# Nanobody variants against Pseudovibrio NapF

Target, the ferredoxin-type protein NapF from Pseudovibrio: MQAQMERRRFLGISKYAEDKPCPPYSISIDKFSDACTGCGDCVSACPEKILLISERSRLAVVDFGMGSCTFCEECVDACKEGALVKTDEAPWAMKATIGSNCLSFQKIACRACADFCEMRAIRFHLGLGGQQIPDLDSEACTGCGACLVACPNGSIEMREIKLQEEVL

Starting nanobody (numbered sequentially, not by an antibody scheme): QLQLVESGGGLVQPGGSLRLSCEASGFISSTTANGWYRQAPGKQRELVAFIMSDGSTHYADSVKGRFTISRDNAKNTVYLQMNSLRPEDTAIYYCAAILRRGRRAGKYWGKGTPVTVSS

Here is the predicted structure of the unmutated complex.
Amino acid sequence: MQAQMERRRFLGISKYAEDKPCPPYSISIDKFSDACTGCGDCVSACPEKILLISERSRLAVVDFGMGSCTFCEECVDACKEGALVKTDEAPWAMKATIGSNCLSFQKIACRACADFCEMRAIRFHLGLGGQQIPDLDSEACTGCGACLVACPNGSIEMREIKLQEEVL
Amino acid sequence: QLQLVESGGGLVQPGGSLRLSCEASGFISSTTANGWYRQAPGKQRELVAFIMSDGSTHYADSVKGRFTISRDNAKNTVYLQMNSLRPEDTAIYYCAAILRRGRRAGKYWGKGTPVTVSS
Repeated sequence: MQAQMERRRFLGISKYAEDKPCPPYSISIDKFSDACTGCGDCVSACPEKILLISERSRLAVVDFGMGSCTFCEECVDACKEGALVKTDEAPWAMKATIGSNCLSFQKIACRACADFCEMRAIRFHLGLGGQQIPDLDSEACTGCGACLVACPNGSIEMREIKLQEEVL
Repeated sequence: QLQLVESGGGLVQPGGSLRLSCEASGFISSTTANGWYRQAPGKQRELVAFIMSDGSTHYADSVKGRFTISRDNAKNTVYLQMNSLRPEDTAIYYCAAILRRGRRAGKYWGKGTPVTVSS
């Protein structure tokens, strides 16, 4: 019987009970939880101050509340445990999503998210009521969080997109 | 360096009024947007009111009709007039400024001013 695997996965799941995403450049989540010691070196190194050590999990996590990721790799360079590694692939699967509370749906002229998107992943089109409707191109989005910082009422969420079929 | 200092908080009875001020010192960008946020004990910080550089405003549903955000650019000061206060308005109130730095948003916070609504 595979009781040892079940017990290990249970303990890992408890350690993974975290609302906030892993830093960019993190190794896979099950390996990250084993490698990250919660030392805070990446937190100290992040110039944008978006990293913190979670009180619940004791792991390094991202909070976009005050800033955005510039993908500068300072966190990778500071990590001595190998929990963050340089990669030629995308630094993470993080994408922004624009929620229904967006001020543009209330006919308030707000383009803050698009104005701050370096990748130009956010465009506006005219809705049936004459309002500007934001549309986010998930493929172009790097997950940097600049649009979340700029959004005045928290209508933008940052979510990791799991490796699954894309909507065409 | 931009600094934000809130004032005007305090203890007030239900139904009362307070006027919060947020004075900015240091560099102020012409593209600045401003907001008032609050954090009650055990809760996350939430938007209360926001004013865009063009003067357009937004309010949380819980404060609509009771609170008014305004800005005096000559004094580099943002105000929050709070009327008909309720016990659930009890929180630390934070002023925020959002400045453009190149193509990136910078969000700056004051230290907060406590507001207590209680008899």

All structures and binding changes described here are computational predictions, not observations.

## CDR3 and position 58 of CDR2

A105F, in the binder's CDR3, probably impairs binding, according to the prediction. Neither the starting design nor this candidate can be placed reliably on the target, so contacts cannot explain the difference. The starting design remains the reference, the best design so far, on which each new candidate is built.

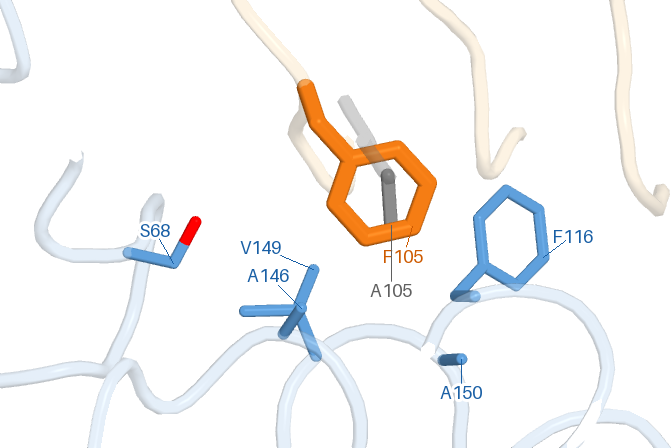
A105F, with the old side chain in gray, the new one in orange, and target S68, F116, A146, V149 and A150 in blue. The close-ups each come from a single predicted structure, whose polar contacts are dashed; a bond that most other predictions lack is treated as absent in the text.

L99Q and G106R, made together in CDR3, appear to improve predicted binding greatly. The binder now takes up a well-defined position, with R106 hydrogen-bonding to the backbone of target E48 and Q99 only grazing target F116. A positive side chain plausibly suits the surroundings of an acidic residue, but the gain cannot be assigned to either change alone. Both enter the reference.

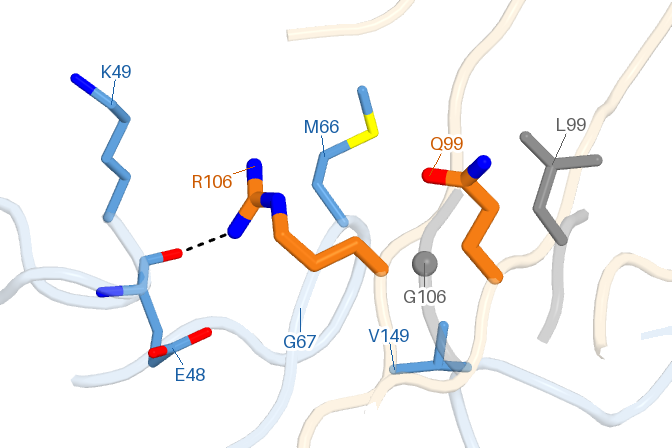
G106R and L99Q, with target E48, K49, M66, G67 and V149.

For H58D, in CDR2, the computed effect on binding is unfavorable. The histidine rests against target L103, I108 and C110, whereas aspartate reaches only I108. A short, charged side chain is likely a poor cover for this nonpolar patch, and the reference keeps H58.

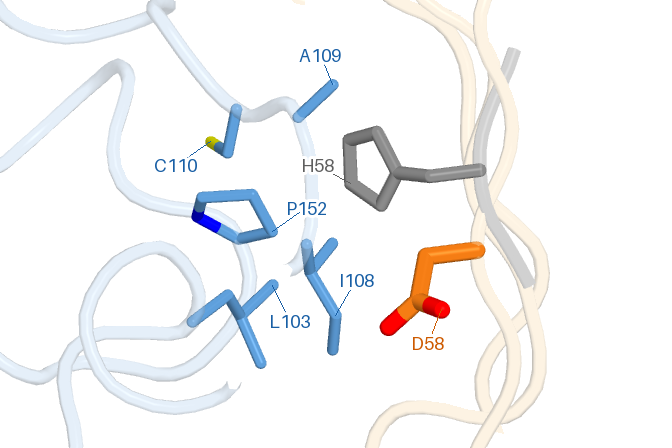
H58D, with target L103, I108, C110 and P152.

Under R104H and R106Y, modelled binding is far worse. In the reference, binder R104 forms a salt bridge with target E48, while binder R106 bonds to that residue's backbone. With both arginines replaced, no dependable binding position emerges. Losing positive charge near E48 is a possible cause, though the two changes are not separated. Neither is kept.

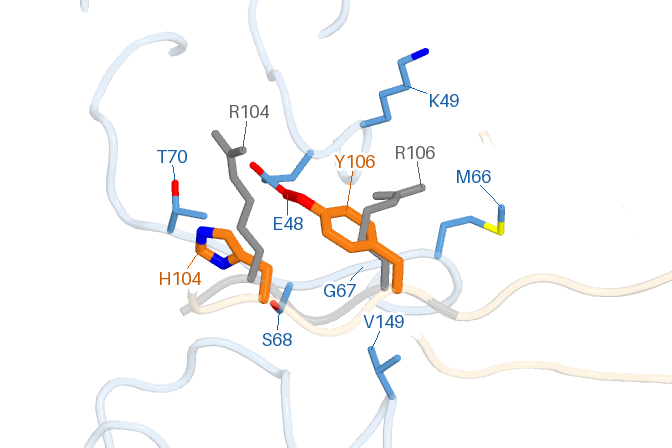
R106Y and R104H, with target E48, M66, G67, S68 and T70.

One would expect the variant with I98W and R100Y to bind much more weakly than the reference. Binder I98 sits against target F116, V149 and A150, and binder R100 also leans on F116. The candidate's placement is uncertain, so crowding by the two aromatic rings is only a guess. The pair is dropped.

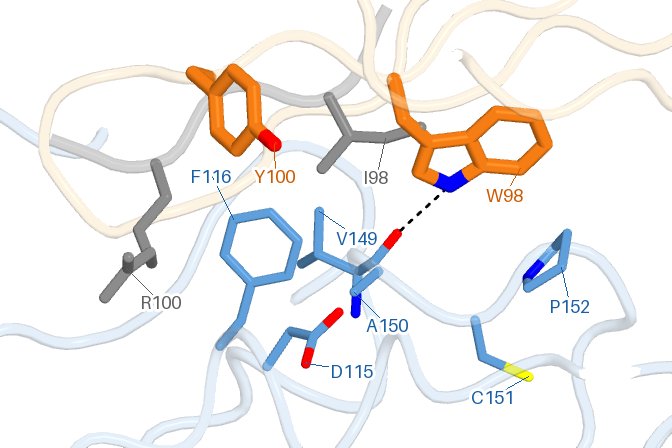
I98W and R100Y, with target D115, F116, V149 and A150.

## CDR3 beside target E48 and M66–S68

Introduced into the binder, A105V improves predicted affinity. Like alanine, valine hydrogen-bonds through its backbone to target S68 and lies against target F116, A146 and V149. Its extra methyl groups may fill this hydrophobic site more fully. Nearby, binder A33 gains contact with target F116, while binder I98 loses target V149. The earlier phenylalanine result suggests a size limit, although it comes from a design with no settled position. V105 joins the reference.

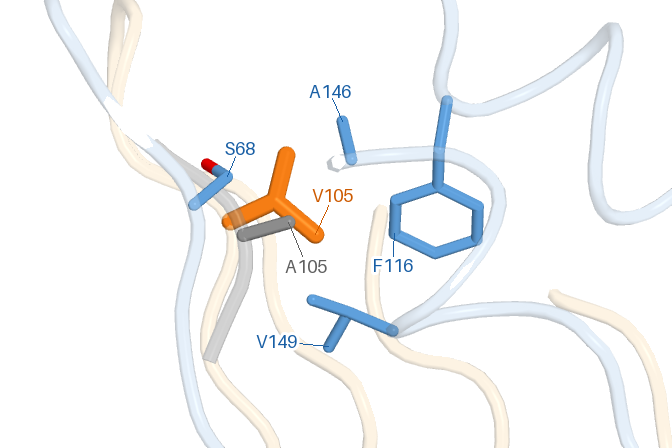
A105V, with target S68, F116, A146 and V149.

R106E probably weakens binding in the modelled complex. Arginine bonds to the backbone of target E48 and touches target G67. Glutamate still meets E48, but loses the hydrogen bond and brings two negative charges together, which is likely repulsive. Binder R103 also loses its salt bridge with target E118, and binder W109 its contact with target M66. R106 stays.

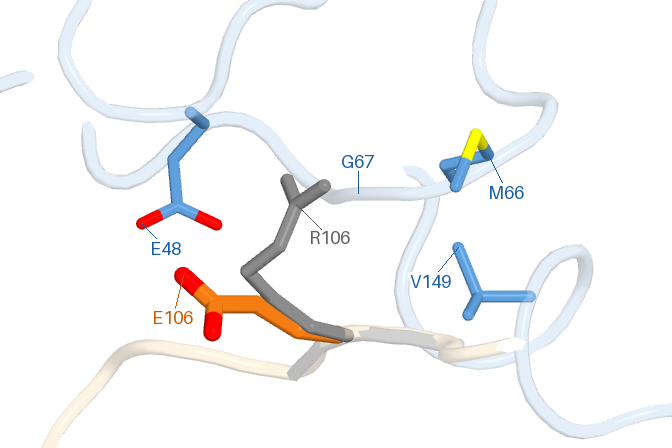
R106E, with target E48, M66, G67 and V149.

R104G with K107N appears to impair predicted binding. Glycine gives up the salt bridge to target E48, although binder R106 forms one instead and moves its hydrogen bond to the backbone of target P47. Asparagine preserves the main-chain hydrogen bond with target M66, but loses the lysine's packing against target M66 and V149 and its bond to the V149 backbone, perhaps for lack of reach. This candidate alone cannot apportion the loss, and neither change is kept.

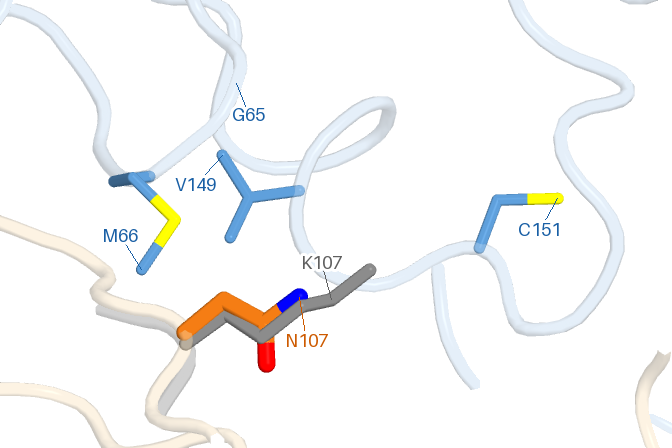
K107N, with target G65, M66, V149 and C151.

The predicted effect of R106L on binding is unfavorable. Leucine cannot make the arginine's hydrogen bond to target E48 and only skims the surface. Binder K107 also loses its bond to target V149, and binder W109 parts from target M66. Since a neutral replacement also does poorly, arginine seems to offer more than the absence of repulsion, and it is retained.

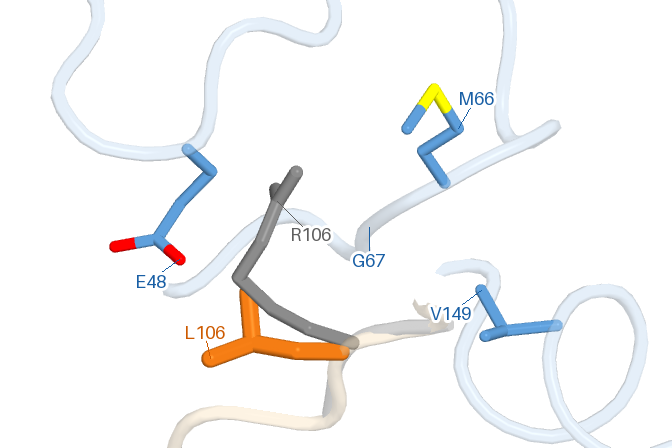
R106L, with target E48, M66, G67 and V149.

## CDR2 and position 104 of CDR3

With M52T and R104Y, computed binding is far worse. Binder M52 lies against target R111 and A112, whereas the shorter threonine merely brushes target D115. Tyrosine contacts target E48 and T70 but cannot form a salt bridge, and binder R106 gains packing against E48. The lost methionine contacts, the lost charge or both could be responsible. The reference is unchanged.

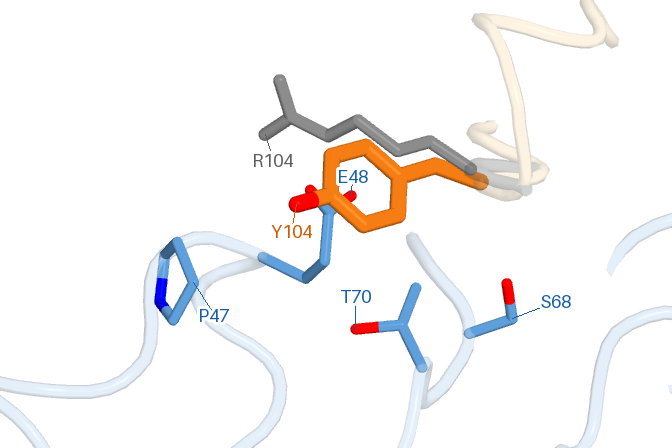
R104Y, with target P47, E48, S68 and T70.

The H58F variant is expected to bind more tightly than the reference. In the current complex, histidine touches target L103 and I108. Phenylalanine keeps both and adds target C110 and P152, while binder M52 shifts from target A112 to C110. Taken with the aspartate result, this suggests that the patch prefers a nonpolar ring to a polar or charged group. F58 is carried forward.

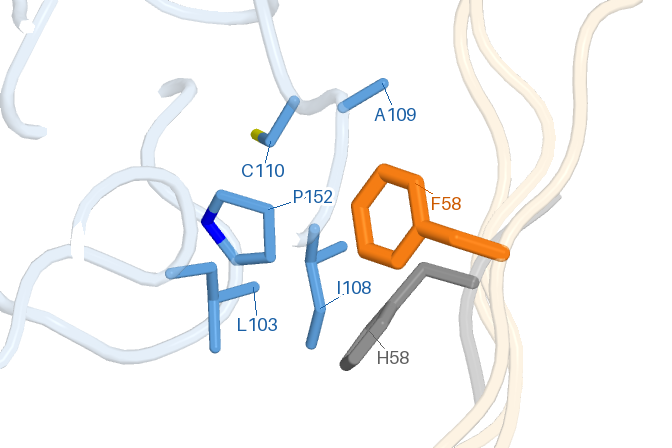
H58F, with target L103, I108, C110 and P152.

Introduced together, M52Y and R104A compromise predicted affinity. Tyrosine keeps the methionine's contact with target R111 but trades target C110 for A112. Alanine still touches target E48, and the salt bridge passes to binder R106, which gives up its bond to the E48 backbone. These contacts do not show which change is costly, and neither is adopted.

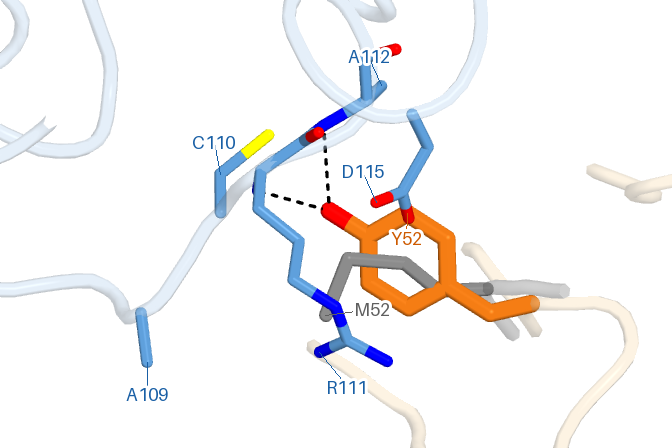
M52Y, with target C110, R111, A112 and D115.

M52Y alone probably impairs binding, and by a large predicted margin. The tyrosine rests on target A112 and loses both C110 and R111, although binder I98 regains target V149. Flexible methionine may follow this surface better than a rigid ring or a short threonine. Why tyrosine costs less alongside R104A is unclear, though there it retains the R111 contact. M52 stays.

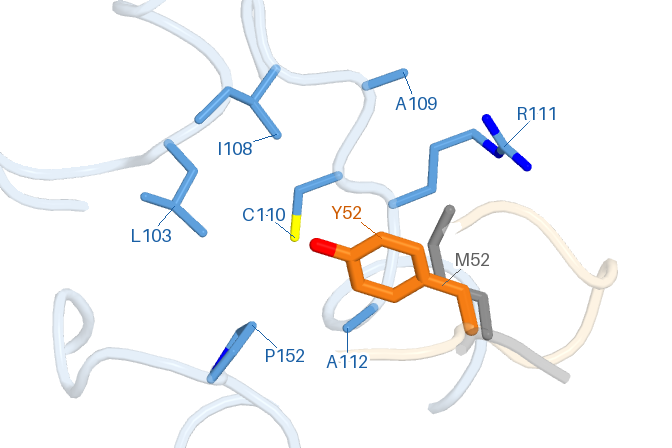
M52Y, with target I108, C110, R111 and A112.

R104G alone appears to have essentially no effect on modelled binding. Glycine hardly reaches the target, but binder R106 again exchanges its bond to the backbone of target E48 for a salt bridge, which may compensate. This points to K107N as the likelier cause of the loss in the earlier pair, although that candidate lacks F58. The reference keeps R104.

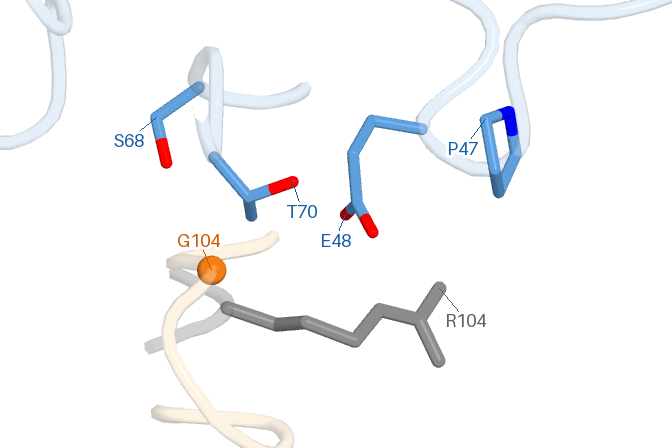
R104G, with target P47, E48, S68 and T70.

For Y59S, the computed effect on binding is about null. Tyrosine has only a glancing contact with target I108, and serine makes no lasting contact at all, so there seems to be little to lose. The change is not carried forward.

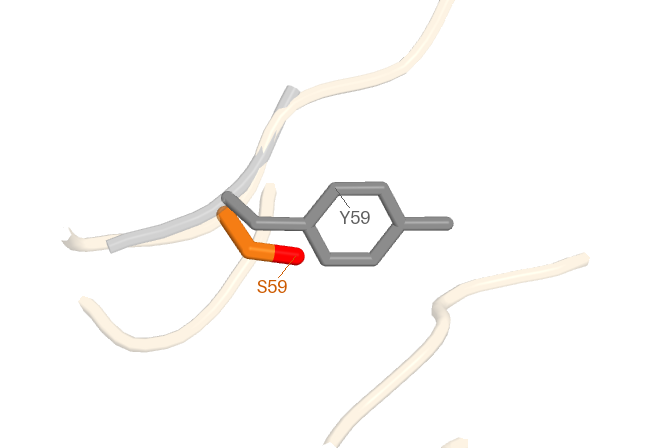
Y59S, with no target residue near enough to be drawn.

## Around target D115–E118

Under S53R, in CDR2, predicted binding is largely unaffected. Serine scarcely meets target D115 and F116. Arginine lies against both, forming a salt bridge with D115 and a hydrogen bond to its backbone, while binder M52 loses target C110. That loss, or the cost of ordering and desolvating a long charged side chain, may cancel the new interactions. S53 stays.

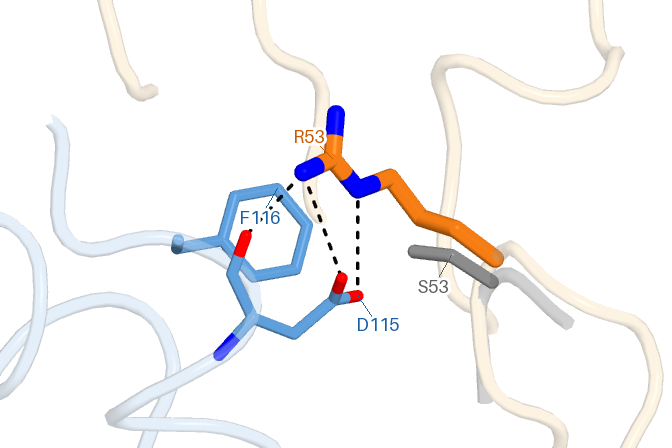
S53R, with target D115 and F116.

One would expect the variant with R100N and R103L, both in CDR3, to bind about as tightly as the reference. Asparagine stays against target F116 but loses the bond to the backbone of target D115. Leucine replaces the salt bridge to target E118 with packing, and its backbone bonds to target S68. Binder R106 also gains a salt bridge with target E48, so gains and losses may balance. Neither change is kept.

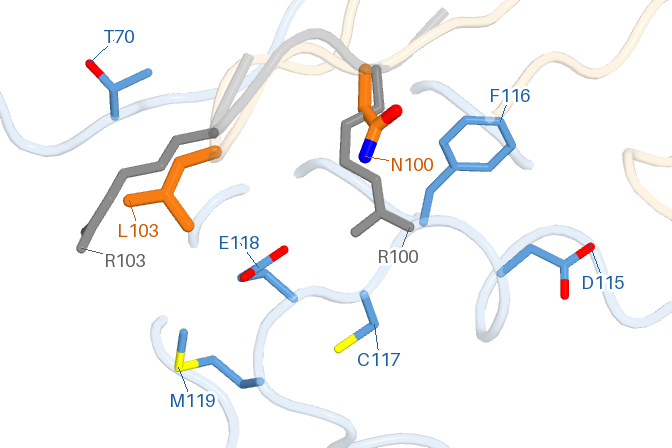
R103L and R100N, with target D115, F116 and E118.

## The whole interface

The best design in the series carries H58F, L99Q, A105V and G106R. It is predicted to bind far better than the starting design, and its interface is modelled with confidence.

Final sequence: QLQLVESGGGLVQPGGSLRLSCEASGFISSTTANGWYRQAPGKQRELVAFIMSDGSTFYADSVKGRFTISRDNAKNTVYLQMNSLRPEDTAIYYCAAIQRRGRRVRKYWGKGTPVTVSS

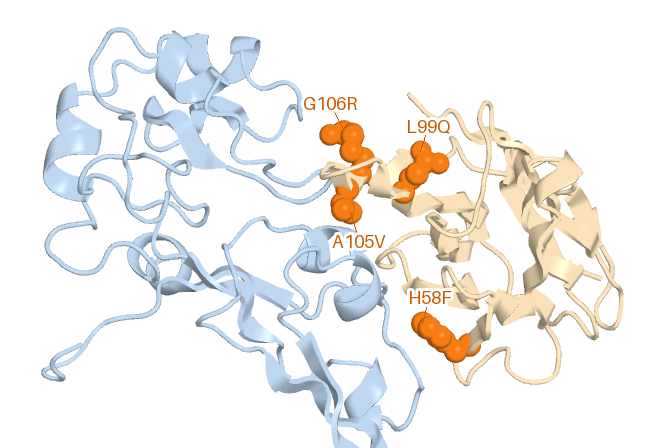
The final complex, with the target in pale blue, the binder in pale orange and the side chains that differ from the start as orange spheres.

The predictions favor a binder that covers NapF's nonpolar surfaces with side chains of fitting size. In CDR3, that means valine at 105 against target F116, A146 and V149, with isoleucine at 98 against target F116 and A150. In CDR2, it means phenylalanine at 58 over target L103, I108, C110 and P152, and methionine at 52 along target C110 and R111. Binder Y37, L47 and F50 also surround target P152, but no candidate varies them.

Among the polar contacts, the backbones of binder residues 105 and 107 pair with target S68 and M66. The predictions favor arginine at 106 beside target E48, and probably lysine at 107 reaching the backbone of target V149. Binder Q99 is never tested apart from the change at 106, so its own contribution is unknown. Binder positions 53, 59, 100, 103 and 104 each tolerate at least one replacement, and an extra salt bridge does not necessarily help.

The predictions disfavor acidic residues at binder positions 58 and 106, leucine at 106, tyrosine at 52 and, less certainly, phenylalanine at 105. They also weigh against placing large aromatics at both 98 and 100, and against removing both arginines that face target E48.